# Side chains at a minibinder interface with a PadR regulator

The target is a transcription regulator PadR N-terminal domain-containing protein from the Terrabacteria group.

Target sequence: MRDNVSGGALTETSLLVLLSVYEELHGYGIKLFIEEKTKGRVVLGMGTLYGAIKNLSKKGWIAESSREDGKINYIITEEGKEQVNNEKIRLKRLQNLIDEIGGESNDKN

Starting minibinder sequence: QSIREILSYIYRKSRELYEIALDFLELAAKAKNIEEFGNAAMYLGQDKDLGQEDFELVFEVGERLLQEILAAQQ

Predicted structure:
């Protein structure tokens, strides 16, 4: 349900925020980036976004990169990138299992 | 729930959080749009080390005020 510190699973929100700050971006920009990349499927409330940023910062997966004009910019850390890669691997394994049992995809990657 | 009702709840919960809610109202009154308010709100929330629940309460108060201001301008 929530991020699993021992198992490596990320919430969708955590993954999307991490992906949004591969290049430096401020809080409201993160919200807009996610809306655009998900074609409107995911619209984060500001409270949810605030909590996600606070949590990911506490874990050391993102860091404040600069402050400009009353905005705080964030950037993914190397540890954060490792977590994204771990989640990618986890998702590929699940996708392969779904394909194996369901038989619905020609793409087994 | 009205702004006044939310502020009353905040006051009963925490006088310190109430003072912060007044700061969020001031940010909303100065903001030109929701993006400007959102960025300023996150900045202030970080400075006050607010938890997510407290941030959501004070942000909602400011957001409602800003929405009323912007609606009146259209």
């Amino acid at each position: 349900m929530r991020d699993n510190v021992s198992g490596g699973a990320l919430t969708e929100t955590s993954l999307l925020v991490l992906l949004s700050v591969y290049e430096e971006l401020h809080g409201y920009g993160i919200k807009l980036f996610i809306e655009e990349k998900t074609k409107g499927r995911v619209v984060l409330g500001m409270g949810t976004l605030y909590g996600a940023i606070k949590n990911l910062s506490k874990k050391g997966w993102i860091a404040e990169s600069s402050r400009e004009d009353g905005k705080i910019n964030y950037i993914i850390t190397e540890e954060g990138k490792e977590q994204v890669n771990n989640e990618k691997i986890r998702l590929k394994r699940l996708q392969n299992l779904i394909d194996e049992i369901g038989g619905e995809s020609n793409d087994k990657n | 729930q009205s702004i006044r009702e939310i502020l009353s709840y905040i006051y009963r919960k925490s006088r310190e959080l109430y003072e912060i809610a007044l700061d969020f109202l001031e940010l909303a009154a100065k903001a030109k749009n929701i993006e400007e308010f959102g960025n300023a709100a996150m900045y202030l929330g970080q400075d006050k080390d607010l938890g997510q629940e407290d941030f959501e309460l004070v942000f909602e108060v400011g957001e409602r005020l800003l929405q009323e201001i912007l609606a009146a301008q259209q």

All structures and outcomes here are computed predictions, and none has been tested experimentally.

## Helices 3 and 4 and the loop between them

What does L50F/E56D do to the starting binder? L50, in the loop, makes a backbone hydrogen bond to target Y50, and E56, in helix 4, rests against target G47. Predicted binding is greatly reduced. The new residues still reach those partners, but binder D49 loses its salt bridge to target K54, perhaps because the loop settles differently. The start remains the baseline, the best design so far, which changes only when a mutant comes out ahead.

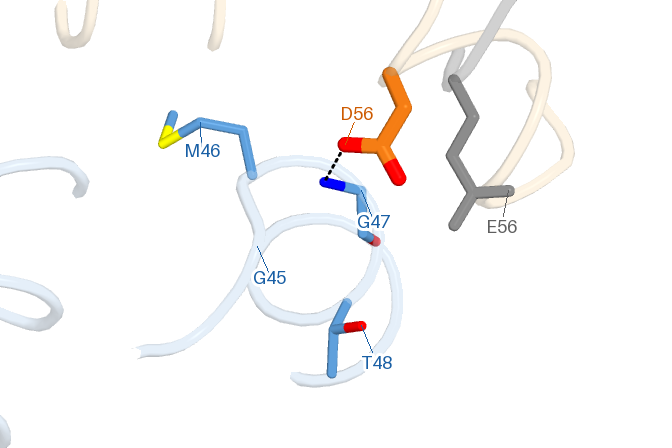
Binder edit E56D beside target M46, G47 and T48, with the old side chain gray, the new one orange and target residues blue. Only one of the repeated predictions is pictured each time, with dashes for its possible hydrogen bonds; the discussion ignores those that don't recur across predictions.

How does A40K/F59M compare? Binder A40 only grazes target G70, while F59 lies against target M46. Predicted binding is essentially unchanged. K40 stays peripheral and M59 keeps the M46 contact, suggesting that another hydrophobic side chain can stand in for the ring.

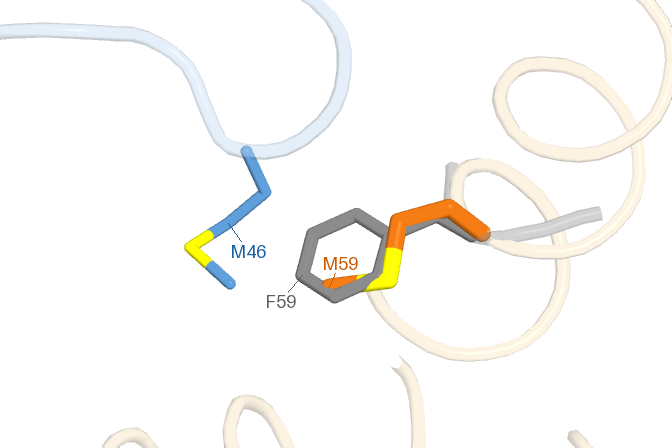
Binder edit F59M next to target M46.

Does L22F/E35V make a difference? Binder L22, in helix 2, has no lasting target contact, and E35, in helix 3, leans on target Y28. The mutant comes out about level in the prediction. F22 remains off the interface and V35 still meets Y28, so that contact probably does not need a negative charge.

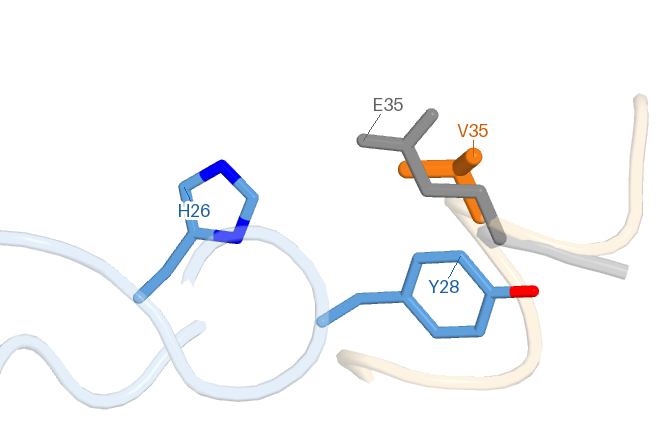
Binder edit E35V with target H26 and Y28.

What follows from Q46P/D49N? Binder Q46 sits against target Y50 and I72, and D49 pairs with the positive charge of target K54. These edits are predicted to diminish binding. The binder shifts, and neither new residue keeps a steady contact. Proline can distort a helix and asparagine cannot form a salt bridge, so either edit could be responsible.

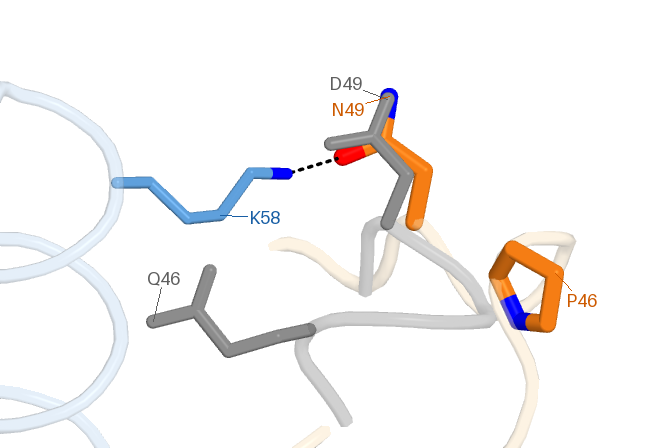
Binder edits Q46P/D49N with target K58, the old binder laid onto the new pose.

What happens when helix 4 receives F55Y/E56A? Binder F55 nestles among target M46, G47 and Y50, and E56 also touches G47. The predicted effect is strongly negative. The binder cannot be placed reliably, so there are no new contacts to interpret. One possibility is that tyrosine's hydroxyl fits poorly in this largely nonpolar patch, though trimming E56 may also matter.

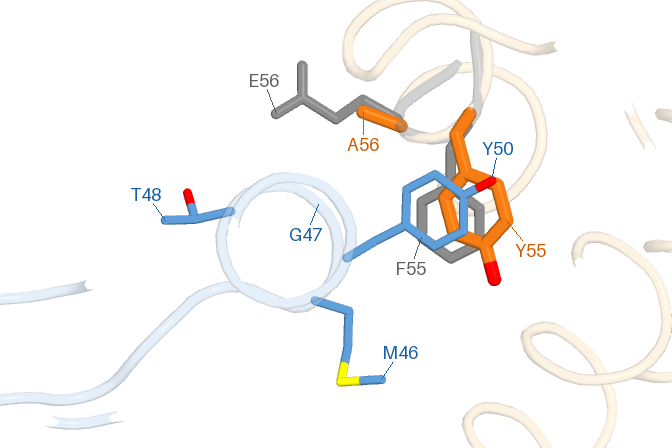
Binder edits F55Y/E56A near target M46, G47 and Y50, the mutant laid onto the earlier pose.

## The target's R67 strand and Y50 helix

How does helix 3 respond to A40M/D47N? Binder A40 and D47 only brush target G70 and R67, respectively. Predicted affinity hardly moves. M40 now lies against G70 with a hydrogen bond between their backbones, and N47 hydrogen bonds to R67. These added contacts bring no evident gain, and the edits are not kept.

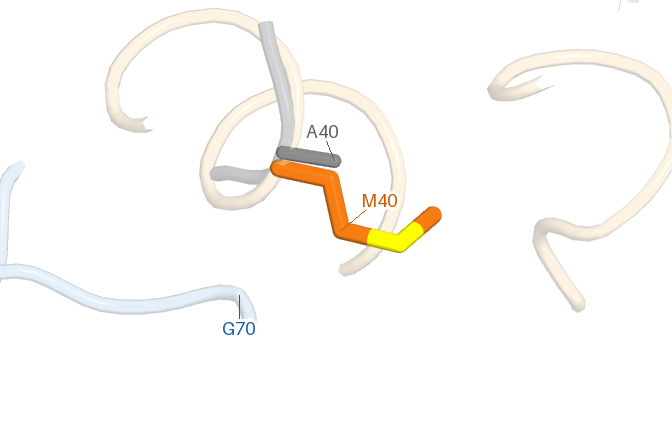
Binder edit A40M beside target G70.

What about Y43N/G45F? Binder Y43 hydrogen bonds to target R67 and spreads across R67, G70, K71 and I72, while the backbone of binder G45 hydrogen bonds to target Y50. This mutant comes out far behind in the prediction. N43 keeps only the R67 bond, F45 scarcely reaches target K54, and the binder shifts, pulling its M42 off target G27 and M46. Lost coverage at 43 and added bulk at 45 are both plausible causes.

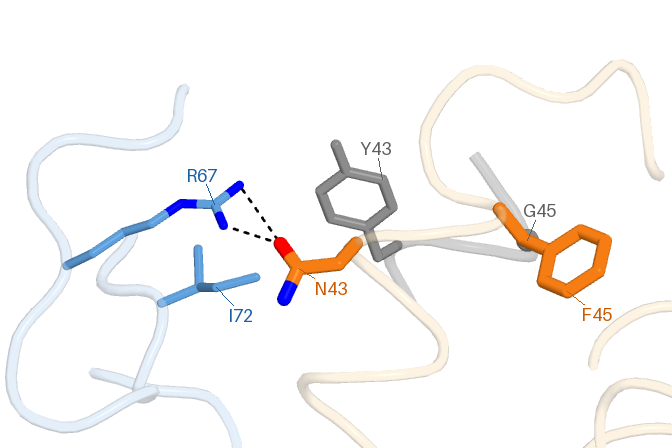
Binder edits Y43N/G45F with target R67 and I72, the old binder laid onto the new pose.

Where does E35P/F55M land? Binder E35 touches target Y28, and F55 spans target M46, G47 and Y50. Predicted affinity is much lower. P35 still meets Y28, but M55 retains only Y50. Methionine may be a poor substitute for the broad ring, although proline could also disturb helix 3.

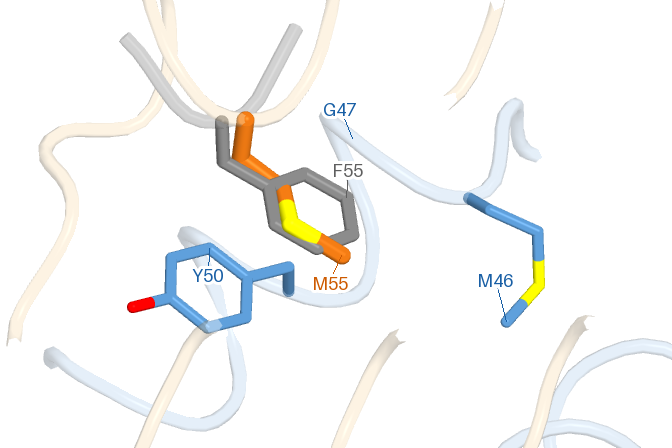
Binder edit F55M with target M46, G47 and Y50.

How does Q46I/F55L fare? Binder Q46 contacts target Y50 and I72, while F55 covers target M46, G47 and Y50. The pair is predicted to diminish binding sharply. In a shifted pose, I46 only skims target R67 and I72, and L55 lies against target Y50 and K54. Binder positions 42 and 55 both lose target M46, which suggests that uncovering this hydrophobic residue is costly.

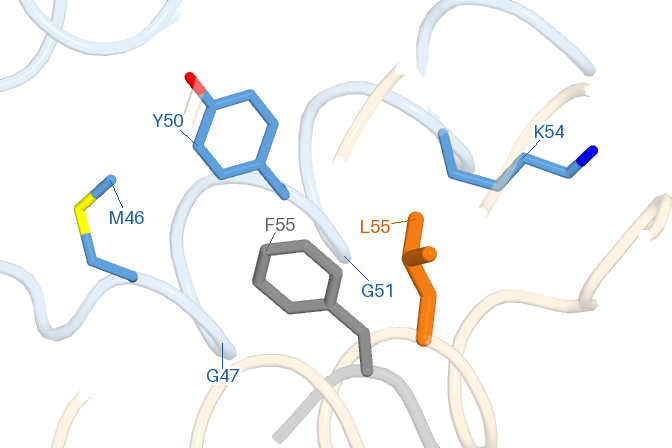
Binder edit F55L near target M46, G47, Y50 and K54.

What is the effect of E35L/G45R? Binder E35 rests on target Y28, and binder G45 hydrogen bonds to target Y50 through its backbone. Predicted binding falls steeply, and no dependable pose emerges. Since valine appears tolerable at 35, suspicion falls on the arginine, which may not fit where glycine lets the helix approach closely. The paired edits leave this unproven.

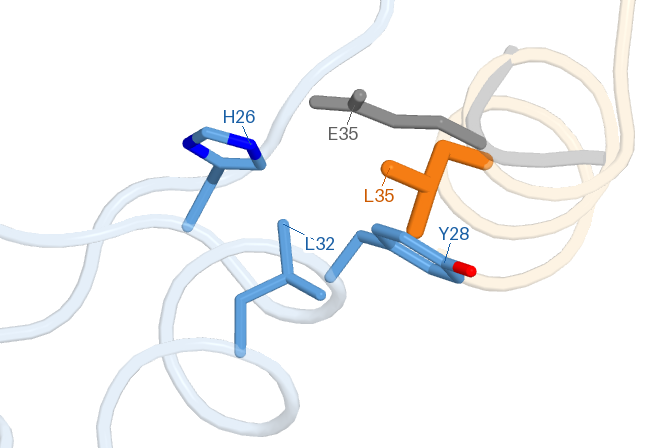
Binder edit E35L near target H26, Y28 and L32, the mutant laid onto the earlier pose.

What comes of N39R/L50F? Binder N39 hydrogen bonds to the backbone of target Y28 and touches target K71, while the backbone of L50 bonds to target Y50. The predicted effect is heavily negative, with the binder's placement left uncertain. Arginine may be too long to reproduce asparagine's close hydrogen bond. However, both mutants containing L50F fare badly, so that edit is also suspect.

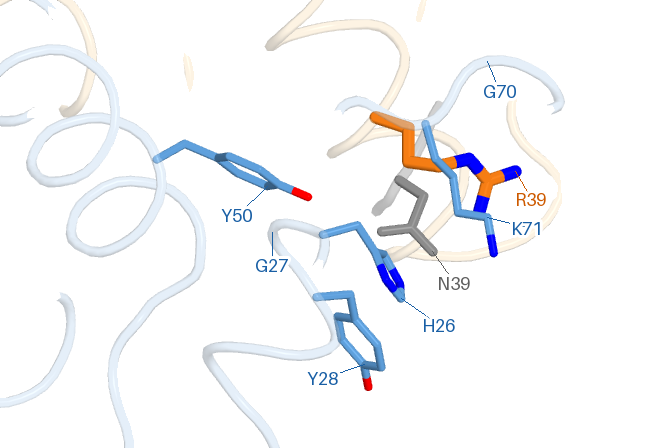
Binder edit N39R among target H26, Y28, Y50 and K71.

How does the binder take Y43L/F59I? Its Y43 covers target R67, G70, K71 and I72, and its F59 touches target M46. Predicted affinity drops a long way. The binder adopts a different pose, in which I59 meets target M46 and G47 but L43 has no stable partner. Leucine may lack the reach or shape that the surface around R67 requires.

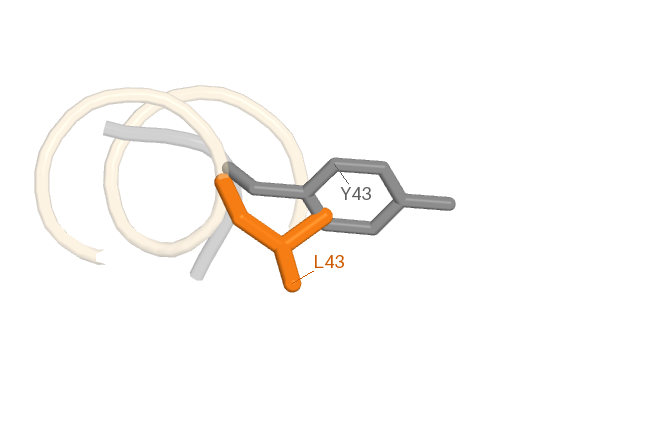
Binder edit Y43L, the old binder laid onto the new pose, with no target residue near enough to draw.

## The rim and the patch around target M46

Does I34L/G51L matter at the rim? Binder I34 makes only glancing contact with target Y28, as does binder G51 with target Y50. Predicted binding stays about the same. Both leucines remain marginal, which probably explains the indifference. Binder M42 also slips off target G27 and L49 without apparent cost.

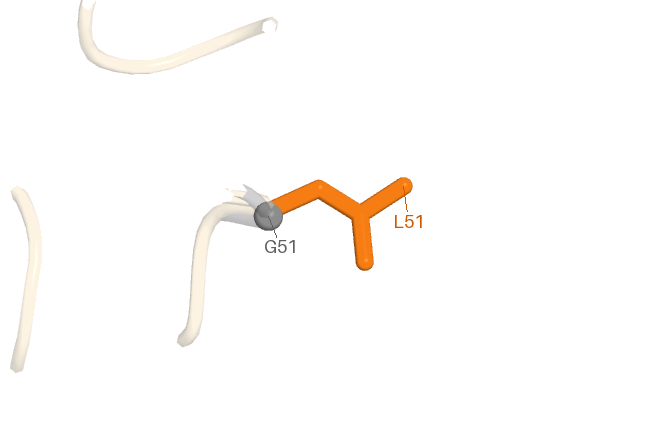
Binder edit G51L, with no target residue close enough to be shown.

What does F55L/E56R bring? Binder F55 lies across target M46, G47 and Y50, with E56 alongside on G47. The mutant trails the baseline by a wide margin in the prediction. R56 still touches G47, but L55 holds only Y50, and binder N39 loses its bond to the target Y28 backbone. Reduced coverage at 55 is again a likely contributor, though the charge reversal at 56 cannot be excluded.

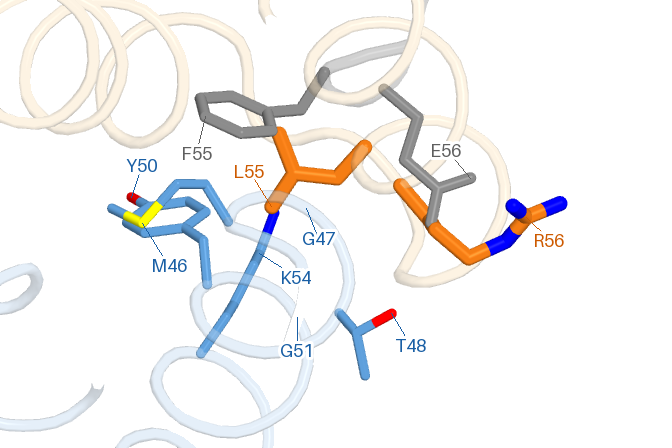
Binder edits F55L/E56R with target M46, G47, Y50 and K54.

## The middle of helix 3

How does Y43R/V61A turn out? Binder Y43 hydrogen bonds to target R67 and covers G70, K71 and I72 as well, whereas V61 makes no persistent target contact. The predicted effect is roughly neutral. R43 keeps G70 and I72 while placing its positive charge near R67. Its long side chain may supply enough packing to offset the repulsion.

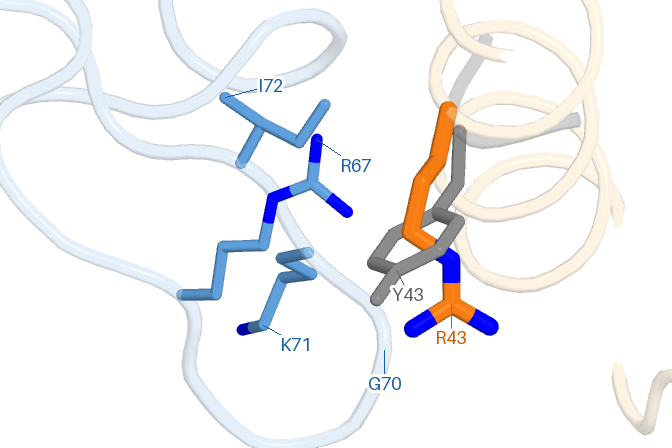
Binder edit Y43R beside target R67, G70, K71 and I72.

What happens with M42L/G51S? Binder M42 sits among target G27, M46, L49 and Y50, and binder G51 lightly touches Y50. Predicted binding is improved, and this mutant becomes the baseline. L42 keeps G27, M46 and Y50, while S51 only brushes target Y50 and K54. The contacts do not explain the gain. Leucine and serine are each less flexible than the residue they replace, so either might help hold the bound shape.

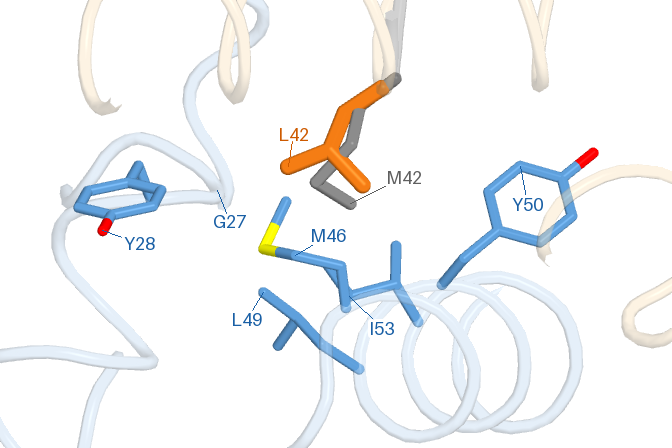
Binder edit M42L among target G27, M46, L49 and Y50.

What does E35M/Y43M do on this baseline? Here binder E35 touches target Y28 and hydrogen bonds to target H26, while Y43 bonds to target R67 and lies over R67, G70, K71 and I72. The edits are predicted to boost binding, and both are carried forward. The methionines keep the packing without those hydrogen bonds, and binder N39 gains a bond to H26 and contact with Y28. Flexible nonpolar side chains may let the helix seat more snugly, but neither edit can be credited alone.

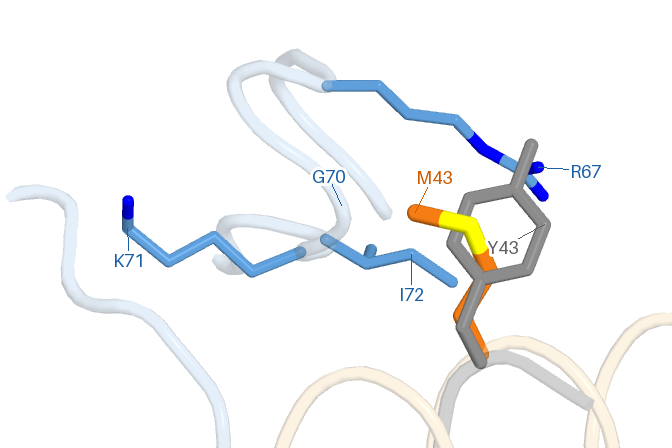
Binder edit Y43M against target R67, G70, K71 and I72.

How does M43L/F59M compare? Binder M43 stretches over target R67, G70, K71 and I72, and F59 rests on target M46. Predicted affinity is far lower, no trustworthy pose is found, and the baseline stands. F59M appears harmless in its earlier pairing, whereas both mutants with leucine at 43 do poorly. The shorter, branched leucine is therefore the likelier cause.

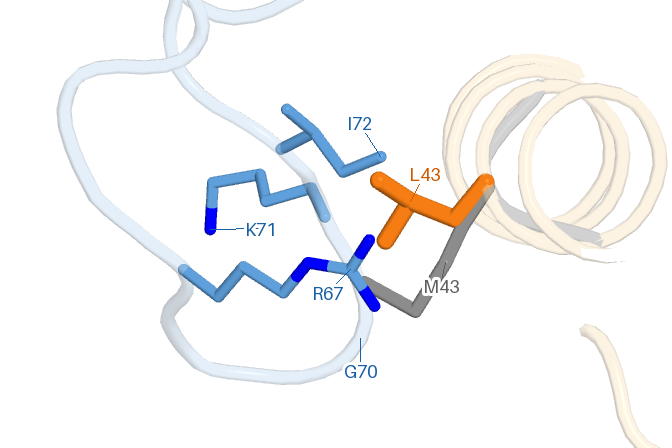
Binder edit M43L near target R67, G70, K71 and I72, the mutant laid onto the earlier pose.

## The whole interface

The best design carries E35M/M42L/Y43M/G51S. It comes out far ahead of the start in the prediction, and its interface is modelled with confidence.

Final sequence: QSIREILSYIYRKSRELYEIALDFLELAAKAKNIMEFGNAALMLGQDKDLSQEDFELVFEVGERLLQEILAAQQ

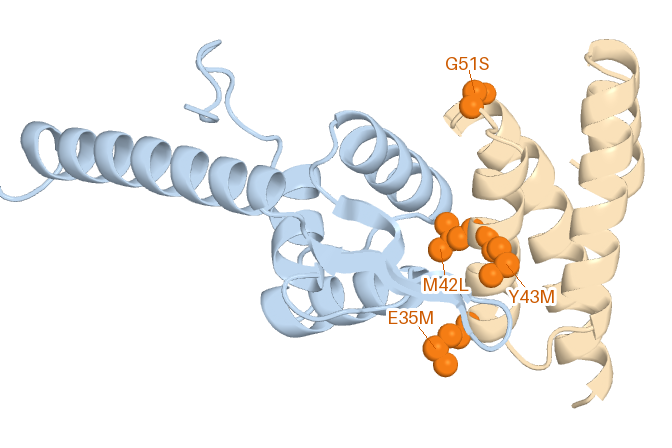
The final complex, with the target pale blue, the binder pale orange and side chains that differ from the start shown as orange spheres.

What does this target want from a binder? The predictions favor hydrophobic cover around target M46, G47 and Y50, supplied by binder L42, F55 and F59. Methionine appears acceptable at 59, but phenylalanine is the safest choice at 55. At binder position 43, they favor a side chain long enough to lie along target R67, G70, K71 and I72: the best design uses methionine, and tyrosine and arginine also serve. At 35, a nonpolar residue such as methionine suits target Y28.

Polar contacts surround this packing in the final model and seem worth preserving. Binder N39 hydrogen bonds to target H26 and the Y28 backbone, and binder Q46 to target E64 and Y74. Binder D47 and D49 form salt bridges with target R67 and K54, respectively, and the backbones of binder G45 and L50 bond to target Y50.

The predictions argue against leucine or asparagine at binder position 43, bulk at 45, arginine at 39, phenylalanine at 50, proline in helix 3, and replacing Q46, D49, F55 or E56. Each caution rests on paired edits, so the blame on any single residue remains an inference.